# Reading the interface of a nanobody, mutation by mutation

The target is the NACHT-NTPase and P-loop NTPases N-terminal domain-containing protein from Tuber.

Target sequence, possibly a single domain: MPKQKPSSAKALYRAAASARFLAEDVRAALLICPQLPHVDEIIRGVDEIGGVLDGVLGGLRDGSEKEGLEREVVERCRRTLDAVVGVVDLFLEEEVEGY

Starting nanobody, numbered sequentially along the chain: EVQLVESGGGLVQTGDSLRLSCAASGSDVSKDVMAWFRQAPGKQRELVARVASDGDTKYADFAKVRFTISRDTAKQTVYLQMSSLRPEDTAVYYCAVIAGYPPYWGQGTQVTVSS

Predicted structure:
Amino acid sequence: MPKQKPSSAKALYRAAASARFLAEDVRAALLICPQLPHVDEIIRGVDEIGGVLDGVLGGLRDGSEKEGLEREVVERCRRTLDAVVGVVDLFLEEEVEGY
Amino acid sequence: EVQLVESGGGLVQTGDSLRLSCAASGSDVSKDVMAWFRQAPGKQRELVARVASDGDTKYADFAKVRFTISRDTAKQTVYLQMSSLRPEDTAVYYCAVIAGYPPYWGQGTQVTVSS
């Protein structure tokens, strides 16, 4: 029998908290990007992800949630945030290359 | 590695002015975007203003008339001049530098506007 369930709950909480901090940093970077296409829509999506992660963190503290479903949600949220970081990084690299 | 130190916050009255300063050290930030954000209790951190390396500025709608961002490249410092302050401007104000991802943040300076 795997010993993952107790340590999985701690790992899930840490993953959700890490993703929540990433959402704040990504949001700040998006607000400063001068001409990223659809930036307002992307910011709105990042804010929704933040709200979902807040709900996950609250439920994990209360012990009231279904761990399996929450893991999938956290993983999808993180994957989406990583994709946004990639877009922001590419945009900043193009802007800085010149003088 | 960049360190940012905000200063100039405090308790003021409605209608007063304040000038915030943010000094950068550790690296040359002259080619980076510098910005001011603010966060009131229970709210998300929001952009107040930013200034690009070429001097181009952008302001939030609430700040366009009453606030001015500027930078002194020789001092590696960004300023926020705030005028006609209102109670809703009460927040912790944060300086940020964007050189790439992730942003660098200061510790924040509290601004409290009483009626």

All structures and effects on binding described here are computed predictions, and none has been tested by experiment.

## The CDR2 and CDR3 loops

Q: How does the binder fare with R50→M + Y101→M + P103→Y?

A: It ranks lower, so the starting design remains the parent. The mutations remove a positive charge from CDR2 and replace an aromatic ring and a rigid proline in CDR3. Neither design docks reliably in the models, so contacts cannot explain the decline.

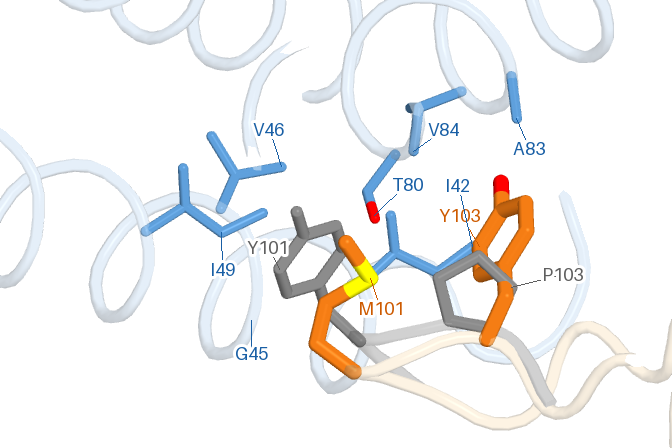
Y101→M + P103→Y near target V46, I49 and V84, with the old binder laid onto the new pose, old side chains in gray, new ones in orange and target residues in blue. Dashes in these pictures mark polar contacts in a single prediction; the text counts only contacts that most of the models share.

Q: What does Y101→G do on its own?

A: It is predicted to impair binding and is dropped. Glycine removes the side chain and loosens the CDR3 backbone. Either change could be costly in this version of the loop, but the binder's placement is too uncertain to tell.

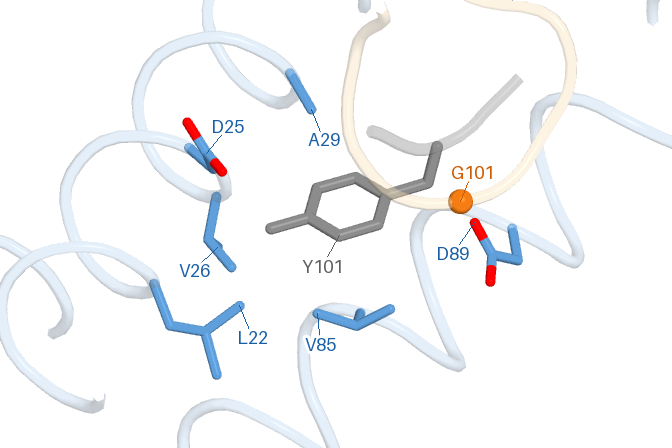
Y101→G with target L22, D25, V85 and D89.

Q: Does R50→K in CDR2 make a difference?

A: The ranking is essentially unchanged, and the parent keeps R50. Lysine preserves the positive charge while offering fewer hydrogen-bond donors. With no dependable pose for either design, the tie says little about what this position touches.

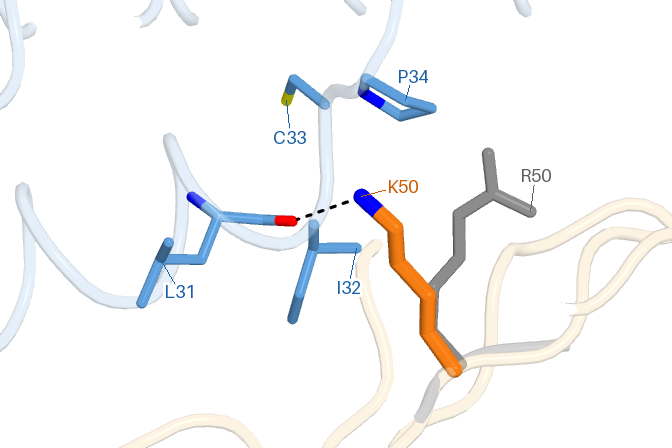
R50→K beside target L31, I32, C33 and P34.

Q: What about an acidic residue in CDR3, Y101→E?

A: This variant is predicted to bind more weakly and is set aside. A charged carboxylate is harder to bury than an aromatic ring, which might contribute, although the docking is still unresolved.

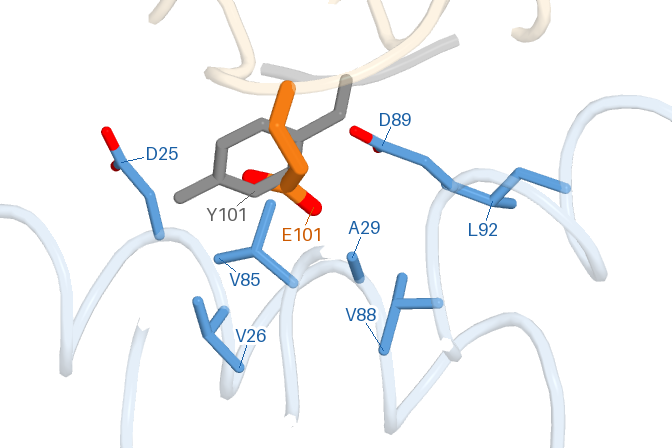
Y101→E with target D25, A29, V85 and D89.

Q: What follows from G100→R, one position earlier in the loop?

A: It is predicted to improve binding greatly, and the variant becomes the parent. The binder now has a well-defined pose, in which R100 grazes target D89 and L92. Such light contact hardly explains so large a gain. Replacing glycine may restrict CDR3 to a useful shape, and a positive charge may suit the neighborhood of acidic target D89.

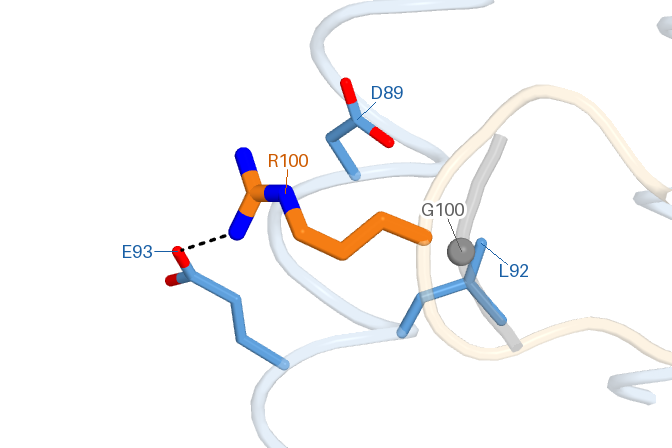
G100→R near target D89, L92 and E93.

## Around target I32 and L92

Q: With R100 in place, how does the CDR3 mutation I98→L compare?

A: It ranks about level with the parent and is not carried forward. Both isomers rest against target A29, I32 and L92, and binder P103 gains a contact with target A29. This nonpolar patch between helices seems to accept either branching pattern.

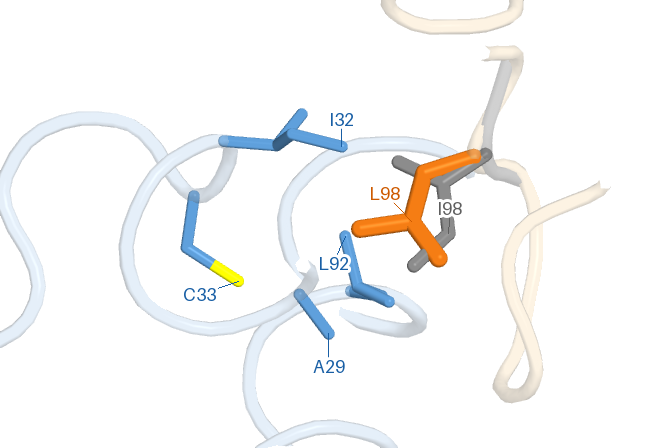
I98→L among target A29, I32, C33 and L92.

Q: What is the effect of V33→I in CDR1?

A: The variant is predicted to bind more tightly and takes over as the parent. Valine contacts target I32, while isoleucine keeps that contact and also reaches target E95 and V96. Elsewhere, binder P103 settles against target D25. The extra carbon plausibly lets position 33 cover more of the surface while staying nonpolar.

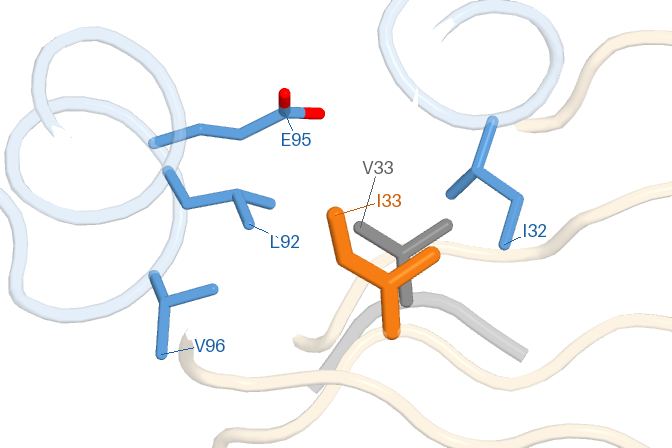
V33→I with target I32, L92, E95 and V96.

Q: How does this parent respond to R50→T + I98→A + Y101→S?

A: The combination is predicted to impair binding severely and is discarded. In the parent, R50 lies against target I32 and P34 and hydrogen-bonds to the I32 backbone. Binder I98 covers target A29, I32 and L92, while binder Y101 nestles among target L22, D25, V26, A29 and V85. With all three side chains shortened, the model no longer settles on a pose. Lost packing is a likely cause, though the share of each mutation is unknown.

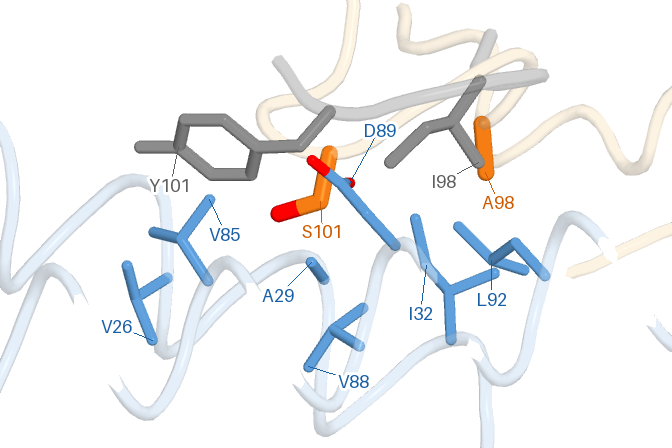
I98→A + Y101→S with target V26, A29, I32, V85 and L92.

## CDR3 and the helices bearing target D25 and V85

Q: What happens with P102→L?

A: The variant ranks far lower, and the parent stays. Binder P102 has no persistent contact with the target, yet replacing it leaves the docking uncertain. In this loop, proline may hold the neighboring Y101 in position, or leucine may compete with that bulky ring for space.

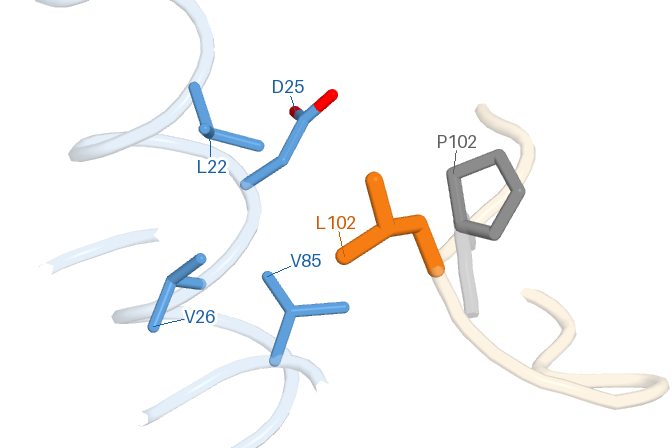
P102→L near target L22, D25, V26 and V85.

Q: How does D32→N + A99→R + Y101→G, spanning CDR1 and CDR3, turn out?

A: It is predicted to bind much more weakly and is not kept. Binder G101 retains the backbone hydrogen bond that Y101 makes to target D89, but all the ring's packing disappears, and binder A35 loses target I32. The additions are modest: N32 brushes target V96, and R100 leans more firmly on target D89. Where A99 skims target L92 and V96, R99 skims only L92. Leaving the tyrosine's site unfilled is a plausible cause, but this variant does not isolate it.

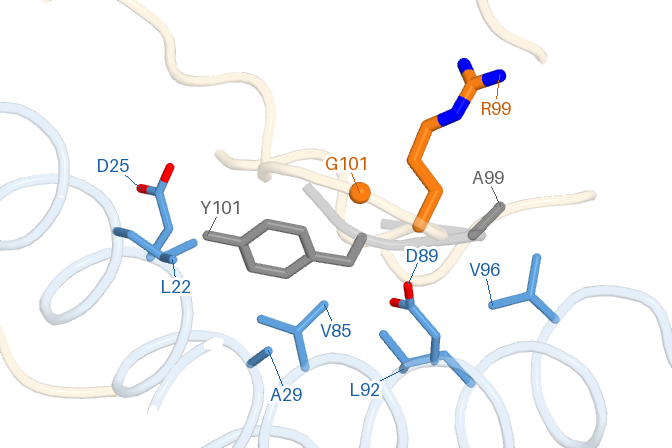
A99→R + Y101→G with target D25, V85, D89, L92 and V96.

Q: Where does Y101→R rank?

A: Far below the parent, which keeps its tyrosine. Arginine forms a salt bridge with target D89 and still meets target V85, but gives up target L22, D25, V26 and A29, along with the backbone hydrogen bond. A charge pair apparently cannot compensate for uncovering this largely nonpolar surface.

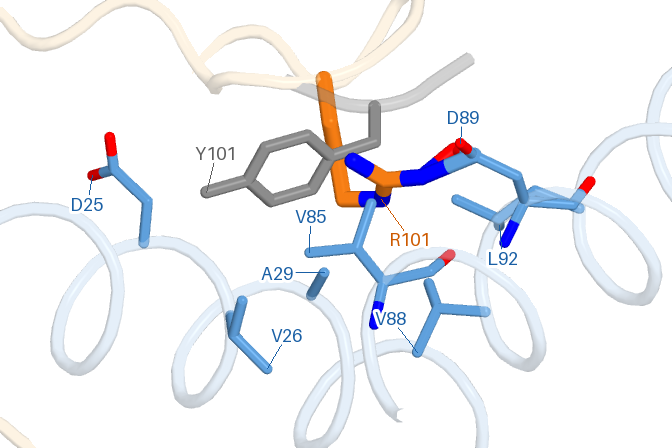
Y101→R among target D25, V26, A29, V85 and D89.

Q: What comes of K58→Y + I98→P + A99→R?

A: Predicted binding is much weaker, and the parent is retained. The variant cannot be placed with confidence. In the parent, K58 of CDR2 hydrogen-bonds to the backbone of target L31 and touches target P34, a geometry that tyrosine may not reproduce. Proline at binder position 98 removes a backbone NH and could distort CDR3 where it meets target A29, I32 and L92. Arginine adds bulk where A99 makes only glancing contact. These effects cannot be separated here.

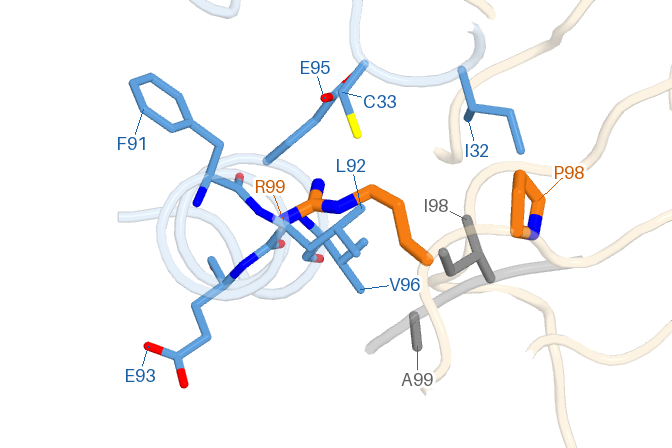
I98→P + A99→R near target I32, L92 and V96, with the variant laid onto the parent's pose.

Q: What does I98→L + Y101→G + P102→L do within CDR3?

A: It is predicted to improve binding, and this variant becomes the parent. The pose shifts. Binder L98 keeps target A29, I32 and L92 and adds C33. G101 sits lightly against target A29, V85, V88, D89 and L92, and L102 now presses on target V85. Binder I33 moves from target I32 to P34, which binder A52 also reaches, while framework Q44 loses its hydrogen bonds to target R27 and D47.

Made singly in earlier parents, I98→L is neutral and the other two mutations rank lower, so their effects appear to depend on context. One reading is that glycine gives the loop room to rearrange, while L102 takes over part of the surface that tyrosine vacates.

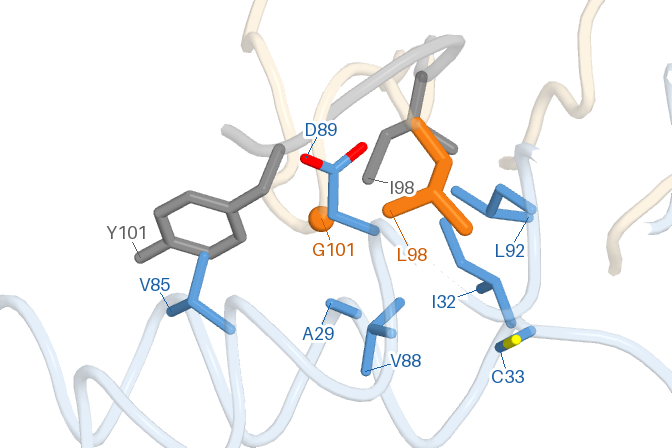
I98→L + Y101→G with target A29, I32, C33, V85, D89 and L92.

Q: In this loop, how does R100→W fare?

A: It ranks lower, so R100 stays. Both side chains make only faint contact with target V85 and D89. Elsewhere, binder I33 regains target I32 and binder A52 loses target P34. The large ring adds no firm packing, and it may forfeit a loose electrostatic attraction between arginine and target D89.

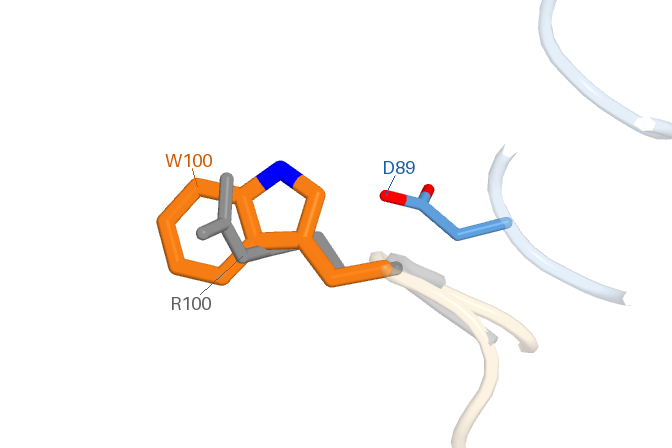
R100→W beside target D89.

Q: What is the result of L102→N, a polar residue of similar size?

A: The mutation is predicted to impair binding and is rejected. Asparagine only brushes target V85, where leucine sits firmly. Binder I33 and A52 lose target P34, and K58 loses its hydrogen bond to target L31. New contacts form from binder I33, Q44 and K58 to target I32, R27 and P34, respectively, but do not seem to compensate. The nonpolar target V85 probably favors a nonpolar partner.

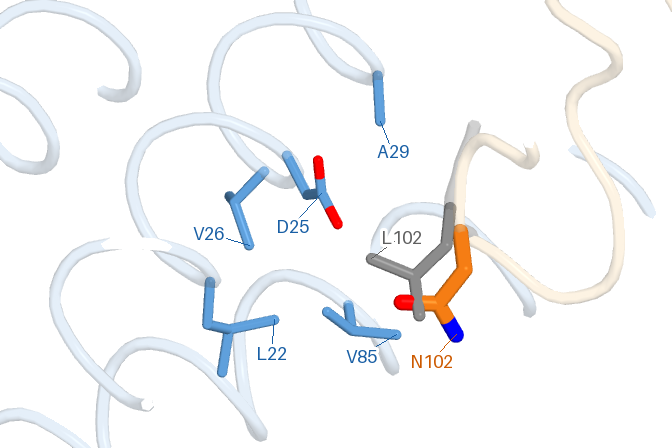
L102→N with target L22, D25, V26, A29 and V85.

## The rim near target P34

Q: How does K31→R + A52→S + A99→R, with a mutation in each CDR, affect the design?

A: Predicted binding is about the same, and the parent is kept. Binder positions 31 and 99 have no lasting target contact before or after. S52 gives up alanine's contact with target P34, while binder I33 picks up target I32. These positions appear tolerant in this pose, although opposing effects could be cancelling.

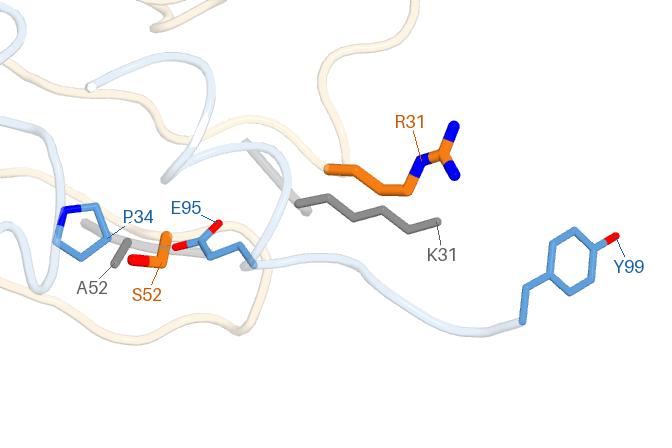
K31→R + A52→S with target P34, E95 and Y99.

## The CDR3 turn beside target V85

Q: What happens when L102→P restores the proline, with L98 and G101 still present?

A: The variant is predicted to bind more weakly, so leucine remains. Proline contacts target D25 instead of V85, and binder A52 loses target P34. Binder I33 regains target I32, and hydrogen bonds form from Q44 to target R27 and from the G101 backbone to target D89, yet the ranking falls. This isolates the value of leucine next to G101, which probably lies in its nonpolar packing against target V85.

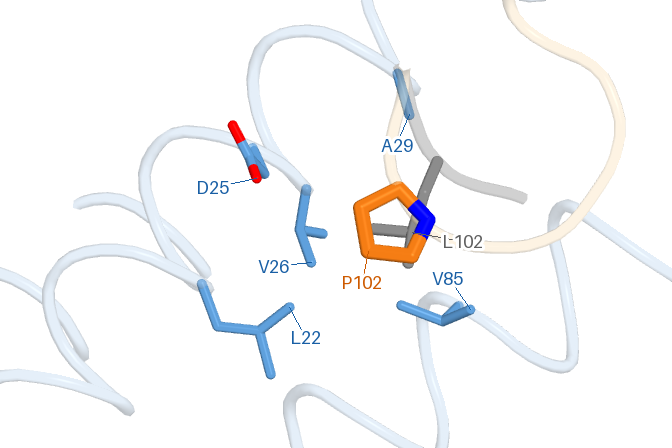
L102→P near target L22, D25, V26, A29 and V85.

Q: What does a small side chain do at the adjacent position, G101→S?

A: It ranks lower, and the parent keeps glycine. Serine makes closer contact with target V85, V88 and D89, but binder L102 loses target V85 and binder L98 loses target C33. The decline comes despite new hydrogen bonds from framework Q44 and R45 to target R27, and contact between binder I33 and target I32. Even a small side chain here may push the two leucines out of position, or the turn may need backbone angles that favor glycine.

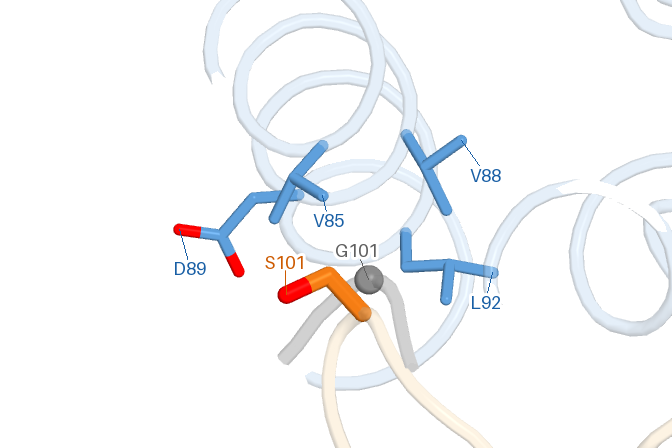
G101→S with target V85, V88, D89 and L92.

## The interface as a whole

The highest-ranked design carries V33→I + I98→L + G100→R + Y101→G + P102→L. It is predicted to bind far more tightly than the starting nanobody, and its interface is modeled with confidence.

Its sequence: EVQLVESGGGLVQTGDSLRLSCAASGSDVSKDIMAWFRQAPGKQRELVARVASDGDTKYADFAKVRFTISRDTAKQTVYLQMSSLRPEDTAVYYCAVLARGLPYWGQGTQVTVSS

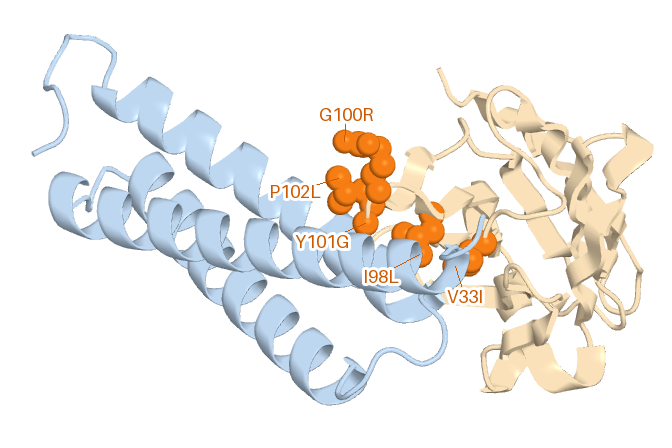
The whole final complex, with the target in pale blue, the binder in pale orange and side chains that differ from the start as orange spheres.

The predictions favor a binder that covers the target's helical face with nonpolar side chains. In CDR3, leucine at position 98 spans target A29, I32, C33 and L92, and isoleucine ranks similarly in an earlier parent. Binder L102 covers target V85, and P103 meets target D25. In CDR1, isoleucine is preferred to valine at position 33 and ends up against target P34, alongside the apparently more tolerant A52 of CDR2. Binder A35 and framework F37, L47 and W105 together cover target A28, L31 and I32.

Hydrogen bonds accompany this packing in the model: binder R50 and K58 reach the backbones of target I32 and L31, respectively, and binder W105 bonds to target D25. No variant isolates the worth of these bonds. At binder position 100, near target D89, the predictions favor arginine over glycine or tryptophan despite its light contact.

Binder positions 101 and 102 are best chosen as a pair, since the favored loops have one large hydrophobic side chain there: tyrosine followed by proline or, in the top design, glycine followed by leucine. The predictions disfavor having both large residues or neither, a charge at 101, serine at 101 beside L102, and asparagine at 102. They also disfavor shortening positions 50, 98 and 101 together, and variants that gain a salt bridge or hydrogen bonds at the expense of CDR3's nonpolar packing.